# Reading the Binding Site of a DUF309 Protein: A Nanobody Worked Through by Mutation

The target is a DUF309 domain-containing protein from Cyanophyceae, the cyanobacteria. The binder is a nanobody, a single antibody domain that reaches its target mainly through three loops, CDR1, CDR2 and CDR3. Structures and outcomes here are all computed, not measured, so every binding effect below is a model's prediction rather than an experimental finding.

Target sequence: MPSSSFWQGVTQFNQQQFYDCHDTFEELWMEAPIYDRAFYQGLLQIAVGCYHLSNSNWRGAVILLGEGMGRLEKYEPFYYQVNVSQLLDESNQLLDQLKEIGEEEIINWVEHFQATSLPKIVTVKEENNDS

Starting nanobody: QVQLVESGGGLVQAGGSLRLSCAASGFTLSTYSTYWYRQAPGKEREWVAAIQLLPPKIRYADSVKGRFTISRDNAKNTVYLQMNSLKPEDTAVYYCNVFDLGGGYGGTEYWGQGTQVTVSA

The two are predicted to dock like this:
């Protein structure tokens, strides 16, 4: 079950504090039960991919987005109240854009990139108040 | 080519000490976060200790805190695990692992082949 540290990591991700986010998810990853290890690694890899993008590191962004998405696939559609399918869809859209522009154009692309195009970790609202 | 080689394992009585080494070749160890893991027979591999780079800090699993010390010698490109006050529960194959989570190498992960530690009662 997710801890208060997990929700701290989600908040950091959504505030685009990707450096802090990766540290939080790495700590969770180190101690995770075997089934959850890939979940946390996938999340931290998407965060590090976004971090690399903000530093105009096209290769780091492409590699880590792809690897993180691959690790998250088995947790679709929802896991620990996270809408995993939406995170994967948004990450895939970003990855496709990066692959289309290529490494040579990354600096110019990042200068005009809107932060609202970065993936978000969307939580599933627990509306089940019925018994 | 990139390689991690653990050494220093062996048979030791409970209460004893061992020092494990993990020698890296083909890359500069100080540019990676470095981890020790262990796997006991019939159990999942578990994390033991870490030297994290971003931010720089040293971490230990609760089960070994106060007994184990991780360190790195950059001149020898080697990470160590000093294990004191050993218990039979510490019996496992010990692995070193490096992972670039925030450096410039795009998430490259390397594992050693492991070294056996056996602690007799």
């Amino acid at each position: 079950m997710p801890s208060s540290s997990f929700w701290q990591g989600v908040t950091q991700f959504n505030q685009q504090q990707f450096y802090d986010c990766h540290d939080t998810f790495e700590e969770l990853w180190m101690e995770a039960p075997i089934y959850d290890r890939a979940f946390y690694q996938g999340l931290l890899q998407i965060a590090v991919g976004c971090y690399h993008l903000s530093n105009s590191n096209w290769r780091g962004a492409v590699i880590l987005l792809g690897e993180g998405m691959g690790r998250l696939e088995k947790y679709e559609p929802f896991y620990y109240q996270v809408n995993v399918s939406q995170l994967l869809d948004e990450s895939n859209q970003l990855l496709d854009q990066l692959k289309e522009i290529g490494e040579e154009e990354i600096i110019n692309w990042v200068e005009h990139f809107q932060a609202t195009s970065l993936p978000k970790i969307v939580t599933v609202k627990e509306e089940n108040n019925d018994s | 080519q990139v390689q991690l080689v653990e050494s220093g394992g062996g048979l030791v009585q409970a209460g004893g000490s061992l020092r494990l080494s993990c020698a890296a070749s083909g890359f500069t160890l100080s540019t990676y976060s470095t981890y020790w893991y262990r796997q006991a027979p019939g159990k999942e591999r578990e994390w033991v200790a870490a030297i994290q780079l971003l931010p720089p800090k040293i971490r230990y699993a609760d089960s070994v805190k106060g007994r184990f010390t991780i360190s790195r010698d950059n001149a020898k490109n080697t990470v160590y695990l000093q294990m004191n006050s050993l218990k039979p529960e510490d019996t496992a194959v010990y692995y070193c692992n490096v992972f670039d989570l925030g450096g410039g190498y795009g998430g490259t992960e390397y594992w050693g082949q492991g070294t056996q530690v056996t602690v007799s009662a």

Residues are numbered sequentially along each chain, not by an antibody scheme.

## The site and the starting contacts

The site lies almost entirely on the target's helices. It mixes acidic residues (D23, E26, E27, E31, E67), basic ones (R37, R59, R71) and a greasy, partly aromatic surface that includes Y19, W29, M30, L44, V48 and Y51. A binder therefore has to match charges and cover hydrophobic area at once.

In the starting model, binder Y35 in CDR1 hydrogen-bonds to target E26 and rests against W29 and M30. In CDR2, L54 meets Y19, K57 pairs with D23, and R59 pairs with E27. In CDR3, L101 lies against E26 and L44.

## CDR1 at the centre of the site

What happens if the CDR1 tyrosine becomes a short acid, Y35D?

Result: The mutation is predicted to impair binding, and the starting design remains the running best. Y35 had a hydrogen bond to target E26 and contacts with W29 and M30; the model finds no settled placement for D35. A likely reason is charge, since an acid here would face the acidic E26.

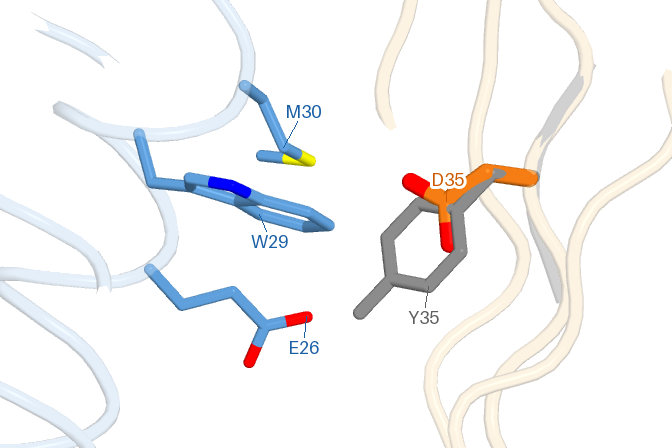
Close-up of Y35D laid onto the earlier design's pose, with the old side chain gray, the new one orange and target residues E26, W29 and M30 blue. In every panel, a dashed line is a polar contact in that particular model; the text counts only contacts that most of the models share.

Can a larger aromatic serve at the same place, with a small polar residue in CDR2: Y35W with L54S?

Result: This candidate comes out behind in the prediction and is not carried forward. Neither new residue gets a reliable position. Y35 had served E26, W29 and M30, while L54 touched target Y19 and its backbone hydrogen-bonded to H22. Serine offers less greasy surface than leucine, which may matter, but the two mutations cannot be separated.

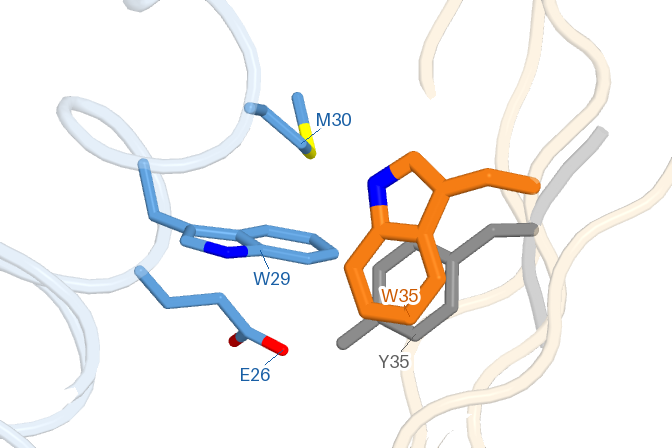
Close-up of Y35W, with target residues E26, W29 and M30.

How does the design respond to changes in CDR2 and CDR3 together: A50E, L54I and F99H?

Result: Predicted affinity decreases, so the running best is unchanged. A50 had only a light contact with target M30, and F99 only light ones with W29, Q41 and Q45; L54 was the more engaged, at Y19 and H22. The model is unsure where all three replacements sit. The acid at position 50 would bring charge near the greasy M30, a possible cost, though the blame cannot be assigned.

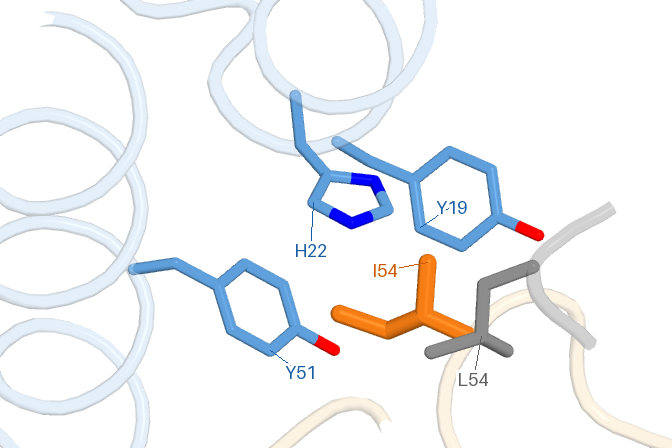
Close-up of L54I, with target residues Y19, H22 and Y51.

Is a smaller, polar ring enough in CDR1, as in Y35H?

Result: The predicted effect is negative, and Y35 stays. This is a single mutation, so the loss belongs to it. Histidine keeps aromatic character, but the model cannot place it confidently against E26, W29 and M30. Its smaller ring may cover the greasy pair less well.

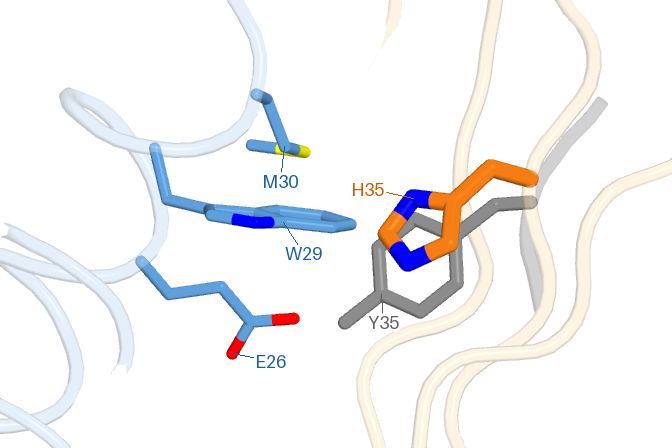
Close-up of Y35H, with target residues E26, W29 and M30.

## CDR2 and CDR3 at the charged edges

What if two charged residues turn neutral, R59N in CDR2 and E109L in CDR3?

Result: The pair is predicted to destabilize the complex, and the running best holds. Binder R59 had a salt bridge with target E27, while E109 lay loosely near W29 and R37. Neither replacement has a dependable modelled position. Asparagine carries no charge to pair with E27, which plausibly contributes, but E109L may share the cost.

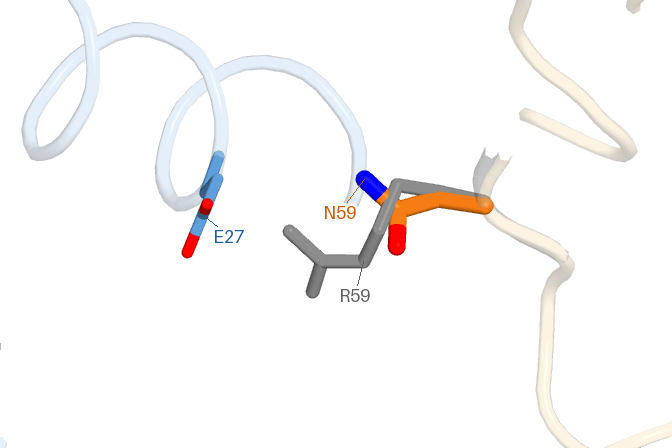
Close-up of R59N laid onto the earlier design's pose, with target residue E27.

And if the CDR3 acid reverses its charge, E109R?

Result: On its own, this mutation is predicted to impair binding; E109 is kept. The original side chain made only slight contact with target W29 and R37, and the arginine has no trustworthy pose. Like charges offer the simplest inference, because R109 would sit in the neighbourhood of target R37.

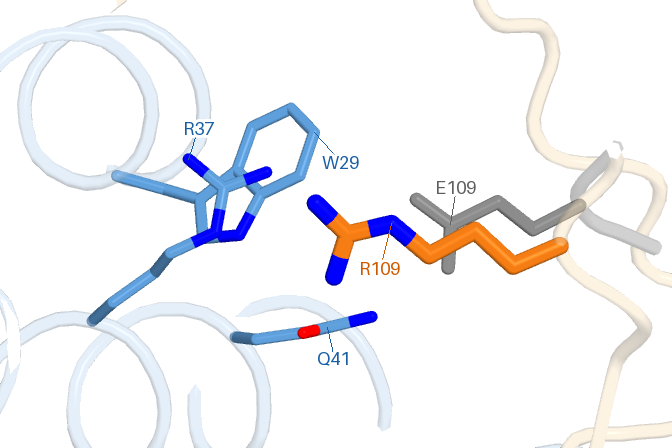
Close-up of E109R laid onto the earlier design's pose, with target residues W29, R37 and Q41.

Does the CDR1 ring work without its hydroxyl, in Y35F paired with A50V in CDR2?

Result: It comes out behind in the prediction, leaving the running best in place. Phenylalanine preserves the aromatic ring but cannot make the side-chain hydrogen bond that Y35 made to target E26, a probable part of the loss. A50V, beside M30, could also contribute, and the model places neither residue firmly.

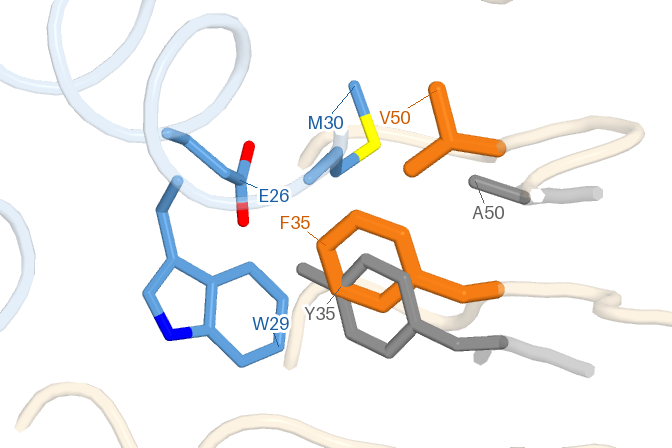
Close-up of Y35F and A50V, with target residues E26, W29 and M30.

What do a bulkier residue and a proline do in the later part of CDR3, as G107L and E109P?

Result: Predicted affinity decreases, and both original residues stay. G107 had just grazed target E67, and E109 had lightly met W29 and R37. The variant's contacts are too uncertain to read. Proline removes the negative charge near R37, which may hurt, but the effect of G107L is not isolated.

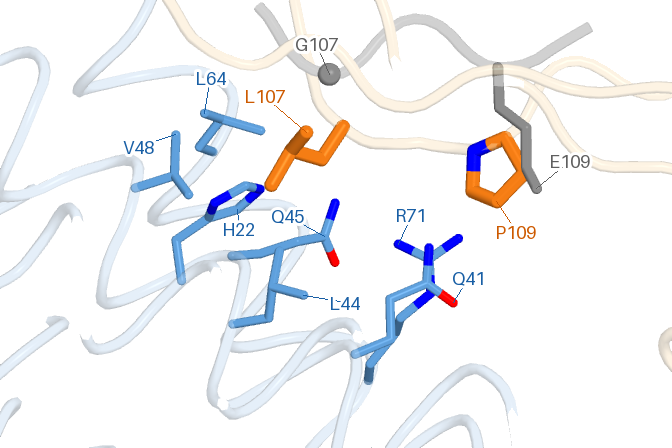
Close-up of G107L and E109P, with target residues H22, Q41, L44, Q45, V48, L64 and R71.

## The CDR2 tip and the CDR3 turn

Can the CDR2 tip take an aromatic residue followed by a small one, L54F with P55A?

Result: The pair is predicted to improve binding and becomes the new running best. F54 now lies against target Y19, H22, V48 and Y51, and its backbone hydrogen bond shifts from H22 to Y19. A55 touches Y19 where P55 had touched D23, and binder Y37 gains a hydrogen bond to the backbone of M30. Greater greasy coverage may help, but the two mutations share the credit.

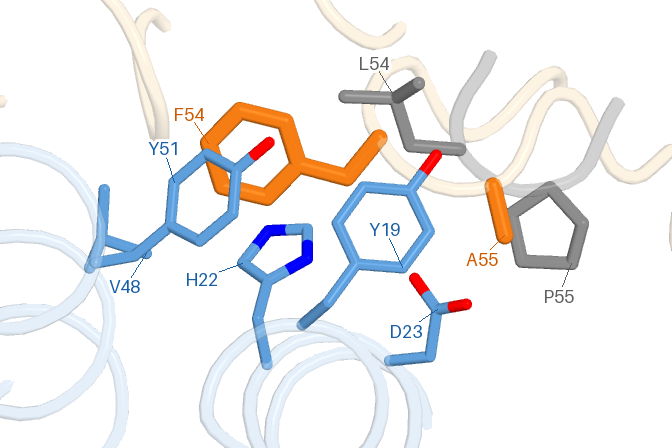
Close-up of L54F and P55A, with target residues Y19, H22, D23, V48 and Y51.

What does one added hydroxyl do in CDR3, with G102S?

Result: This single mutation comes out far ahead in the prediction and is carried forward. Its own contacts do not explain the size of the gain: G102 grazed target V48 and H52, and S102 only grazes H52 and N57. The clearer changes lie elsewhere, where binder Q52 reaches M30, R59 adds a salt bridge with D23, and N97 hydrogen-bonds to R37. How serine brings these about is not shown.

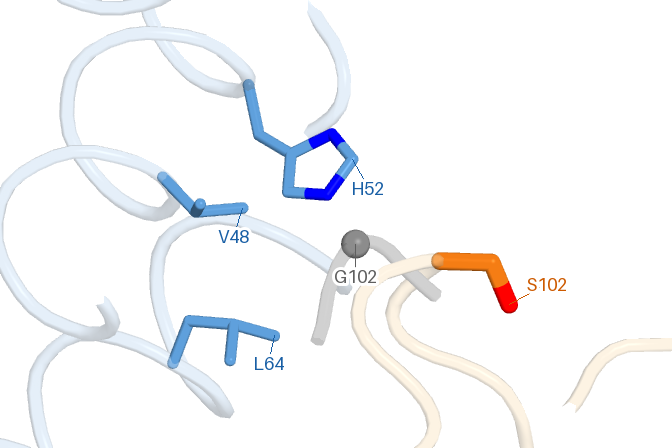
Close-up of G102S, with target residues V48, H52 and L64.

With that serine in place, does the CDR2 tip still need its aromatic ring, or will F54L do?

Result: The predicted effect is close to nil, and the running best keeps F54. Leucine gives up contact with target Y19 and H52 but still covers H22, V48 and Y51, and the backbone hydrogen bond to Y19 remains. Either greasy side chain appears adequate here.

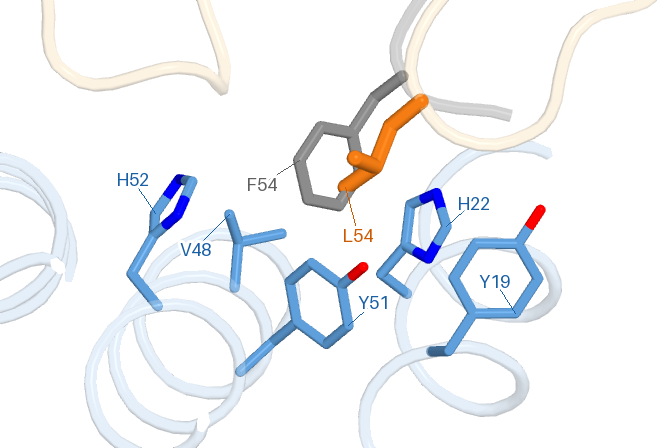
Close-up of F54L, with target residues Y19, H22, V48, Y51 and H52.

## CDR3 across the helices

How much change can the CDR3 tip absorb at once: N97S, D100E and L101G?

Result: The trio is predicted to destabilize the complex by a wide margin, and none of it is kept. Before, N97 hydrogen-bonded to target R37, D100 lay loosely by L64, and L101 covered L44 and V48 while its backbone bonded to H52. The new residues have no confident placement. Glycine lacks a side chain to cover the greasy pair, a likely cost, though the three are not separated.

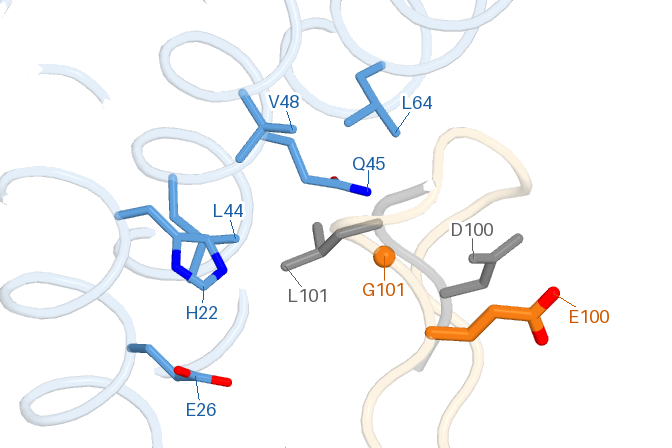
Close-up of L101G and D100E, with target residues H22, E26, L44, Q45, V48 and L64.

What if F54L returns alongside two CDR3 mutations, F99L and D100R?

Result: The predicted effect is positive, and all three enter the running best. R100 forms a salt bridge with target E67, a sensible pairing of opposite charges. L54 still covers H22, V48 and Y51. L99 keeps W29 but leaves Q41, L44 and Q45, while binder Y37 gains contact with M30 and Q52 loses it. Since F54L alone changed little, the gain probably involves F99L, D100R or the combination.

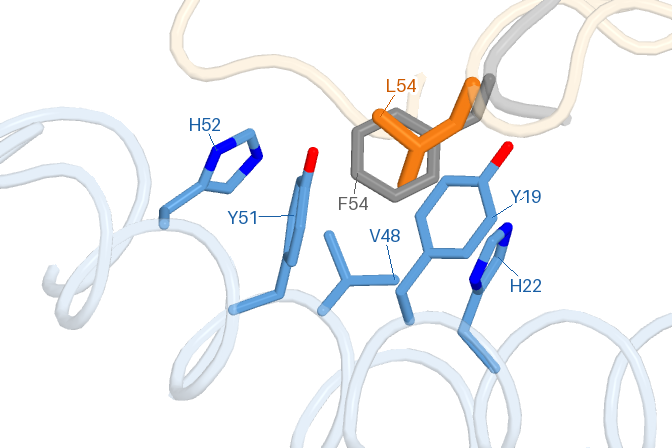
Close-up of F54L, with target residues Y19, H22, V48, Y51 and H52.

Does a large aromatic in CDR3 pay off when the charges around it change too, in L99W, R100N and T108D?

Result: Predicted affinity decreases sharply, and the running best stands. W99 does recover target Q41, L44 and Q45 as well as W29. But N100 loses the salt bridge to E67, and D108 replaces a threonine that hydrogen-bonded to E67. Putting an acid beside that acid is a plausible cause, although the wider tryptophan is not cleared of blame.

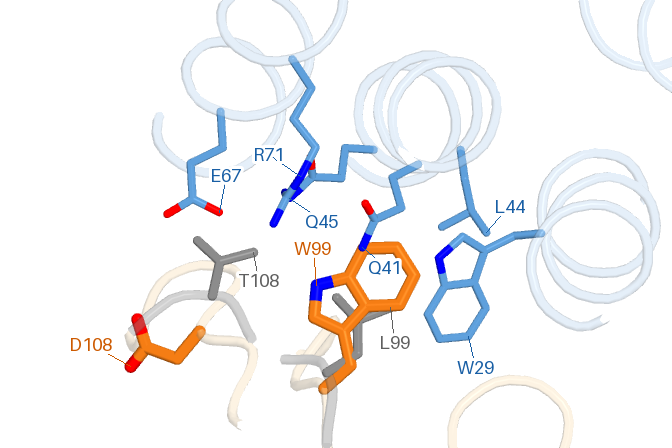
Close-up of L99W and T108D, with target residues W29, Q41, L44, Q45, E67 and R71.

Can the greasy residues change shape while the CDR3 serine reverts, as L54I, L101I and S102G?

Result: The combination falls far behind in the prediction and is set aside. I54 actually adds contact with target Y19, but I101 loses L44, and binder E109 loses its salt bridge with R71. The return to glycine fits the earlier large gain from serine, yet the contacts do not show which mutation does the damage.

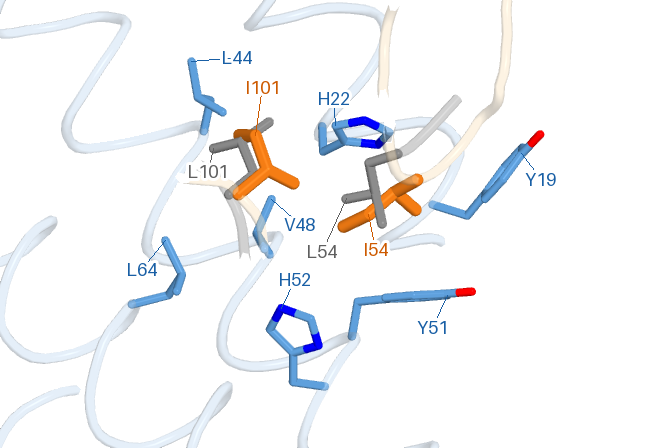
Close-up of L54I and L101I, with target residues Y19, H22, L44, V48, Y51, H52 and L64.

## CDR2 beside D23

Is a full positive charge needed next to target D23, or will K57Q do?

Result: Predicted affinity hardly moves, so K57 remains. Glutamine swaps the salt bridge with D23 for a hydrogen bond, and the model also drops the salt bridge between binder E109 and target R71. Keeping a polar link to D23 may be enough at this position.

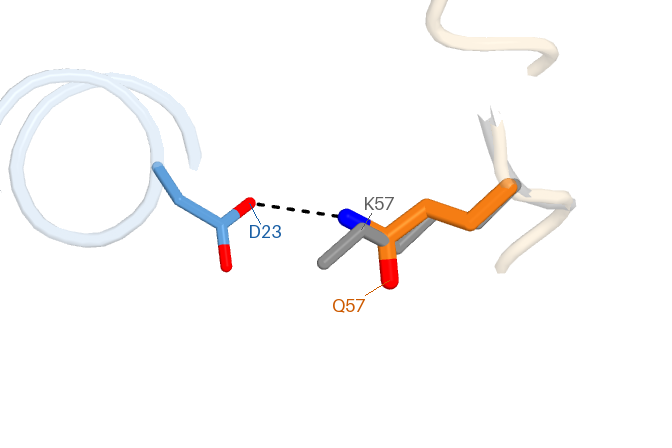
Close-up of K57Q, with target residue D23.

The overall best is therefore the candidate that brought in F54L, F99L and D100R. Relative to the start it carries P55A, F99L, D100R and S102 in place of glycine, with position 54 back to leucine. It is predicted to bind far better than the starting design.

Final nanobody: QVQLVESGGGLVQAGGSLRLSCAASGFTLSTYSTYWYRQAPGKEREWVAAIQLLAPKIRYADSVKGRFTISRDNAKNTVYLQMNSLKPEDTAVYYCNVLRLSGGYGGTEYWGQGTQVTVSA

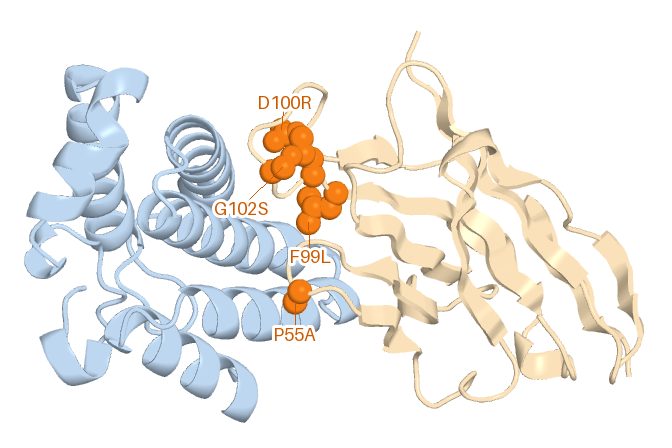
The whole final complex, with the target pale blue, the binder pale orange and the side chains that differ from the start shown as orange spheres.

## What this target wants from a binder

The predictions favor a tyrosine at position 35, where it joins a hydrogen bond to target E26 with aromatic cover for W29 and M30. Aspartate and histidine each lose alone; tryptophan and phenylalanine lose in company.

At the CDR2 tip, position 54 wants a greasy side chain against H22, V48 and Y51. Leucine and phenylalanine look interchangeable once S102 is present, while serine and isoleucine appear only in losing combinations. Alanine at 55 is supported only as part of a pair. Position 57 needs a polar partner for D23, and lysine or glutamine will serve. Arginine at 59 suits D23 and E27, though its replacement was tried only alongside another mutation.

In CDR3, serine at 102 has the clearest support, even though its contacts leave the reason open. Arginine at 100 suits the acidic E67, and leucine at 101 suits L44 and V48, but both rest on combined mutations. So does leucine at 99. Position 109 favors glutamate, near R37 and R71: arginine loses there alone, and leucine and proline lose in pairs.

What to avoid follows from charge and coverage: acids facing E26 or E67, a positive charge near R37, and the loss of greasy cover over the helices. More contact is not sufficient by itself, as the tryptophan at 99 shows. All of this is what the model favors, and whether any of these designs binds remains unknown.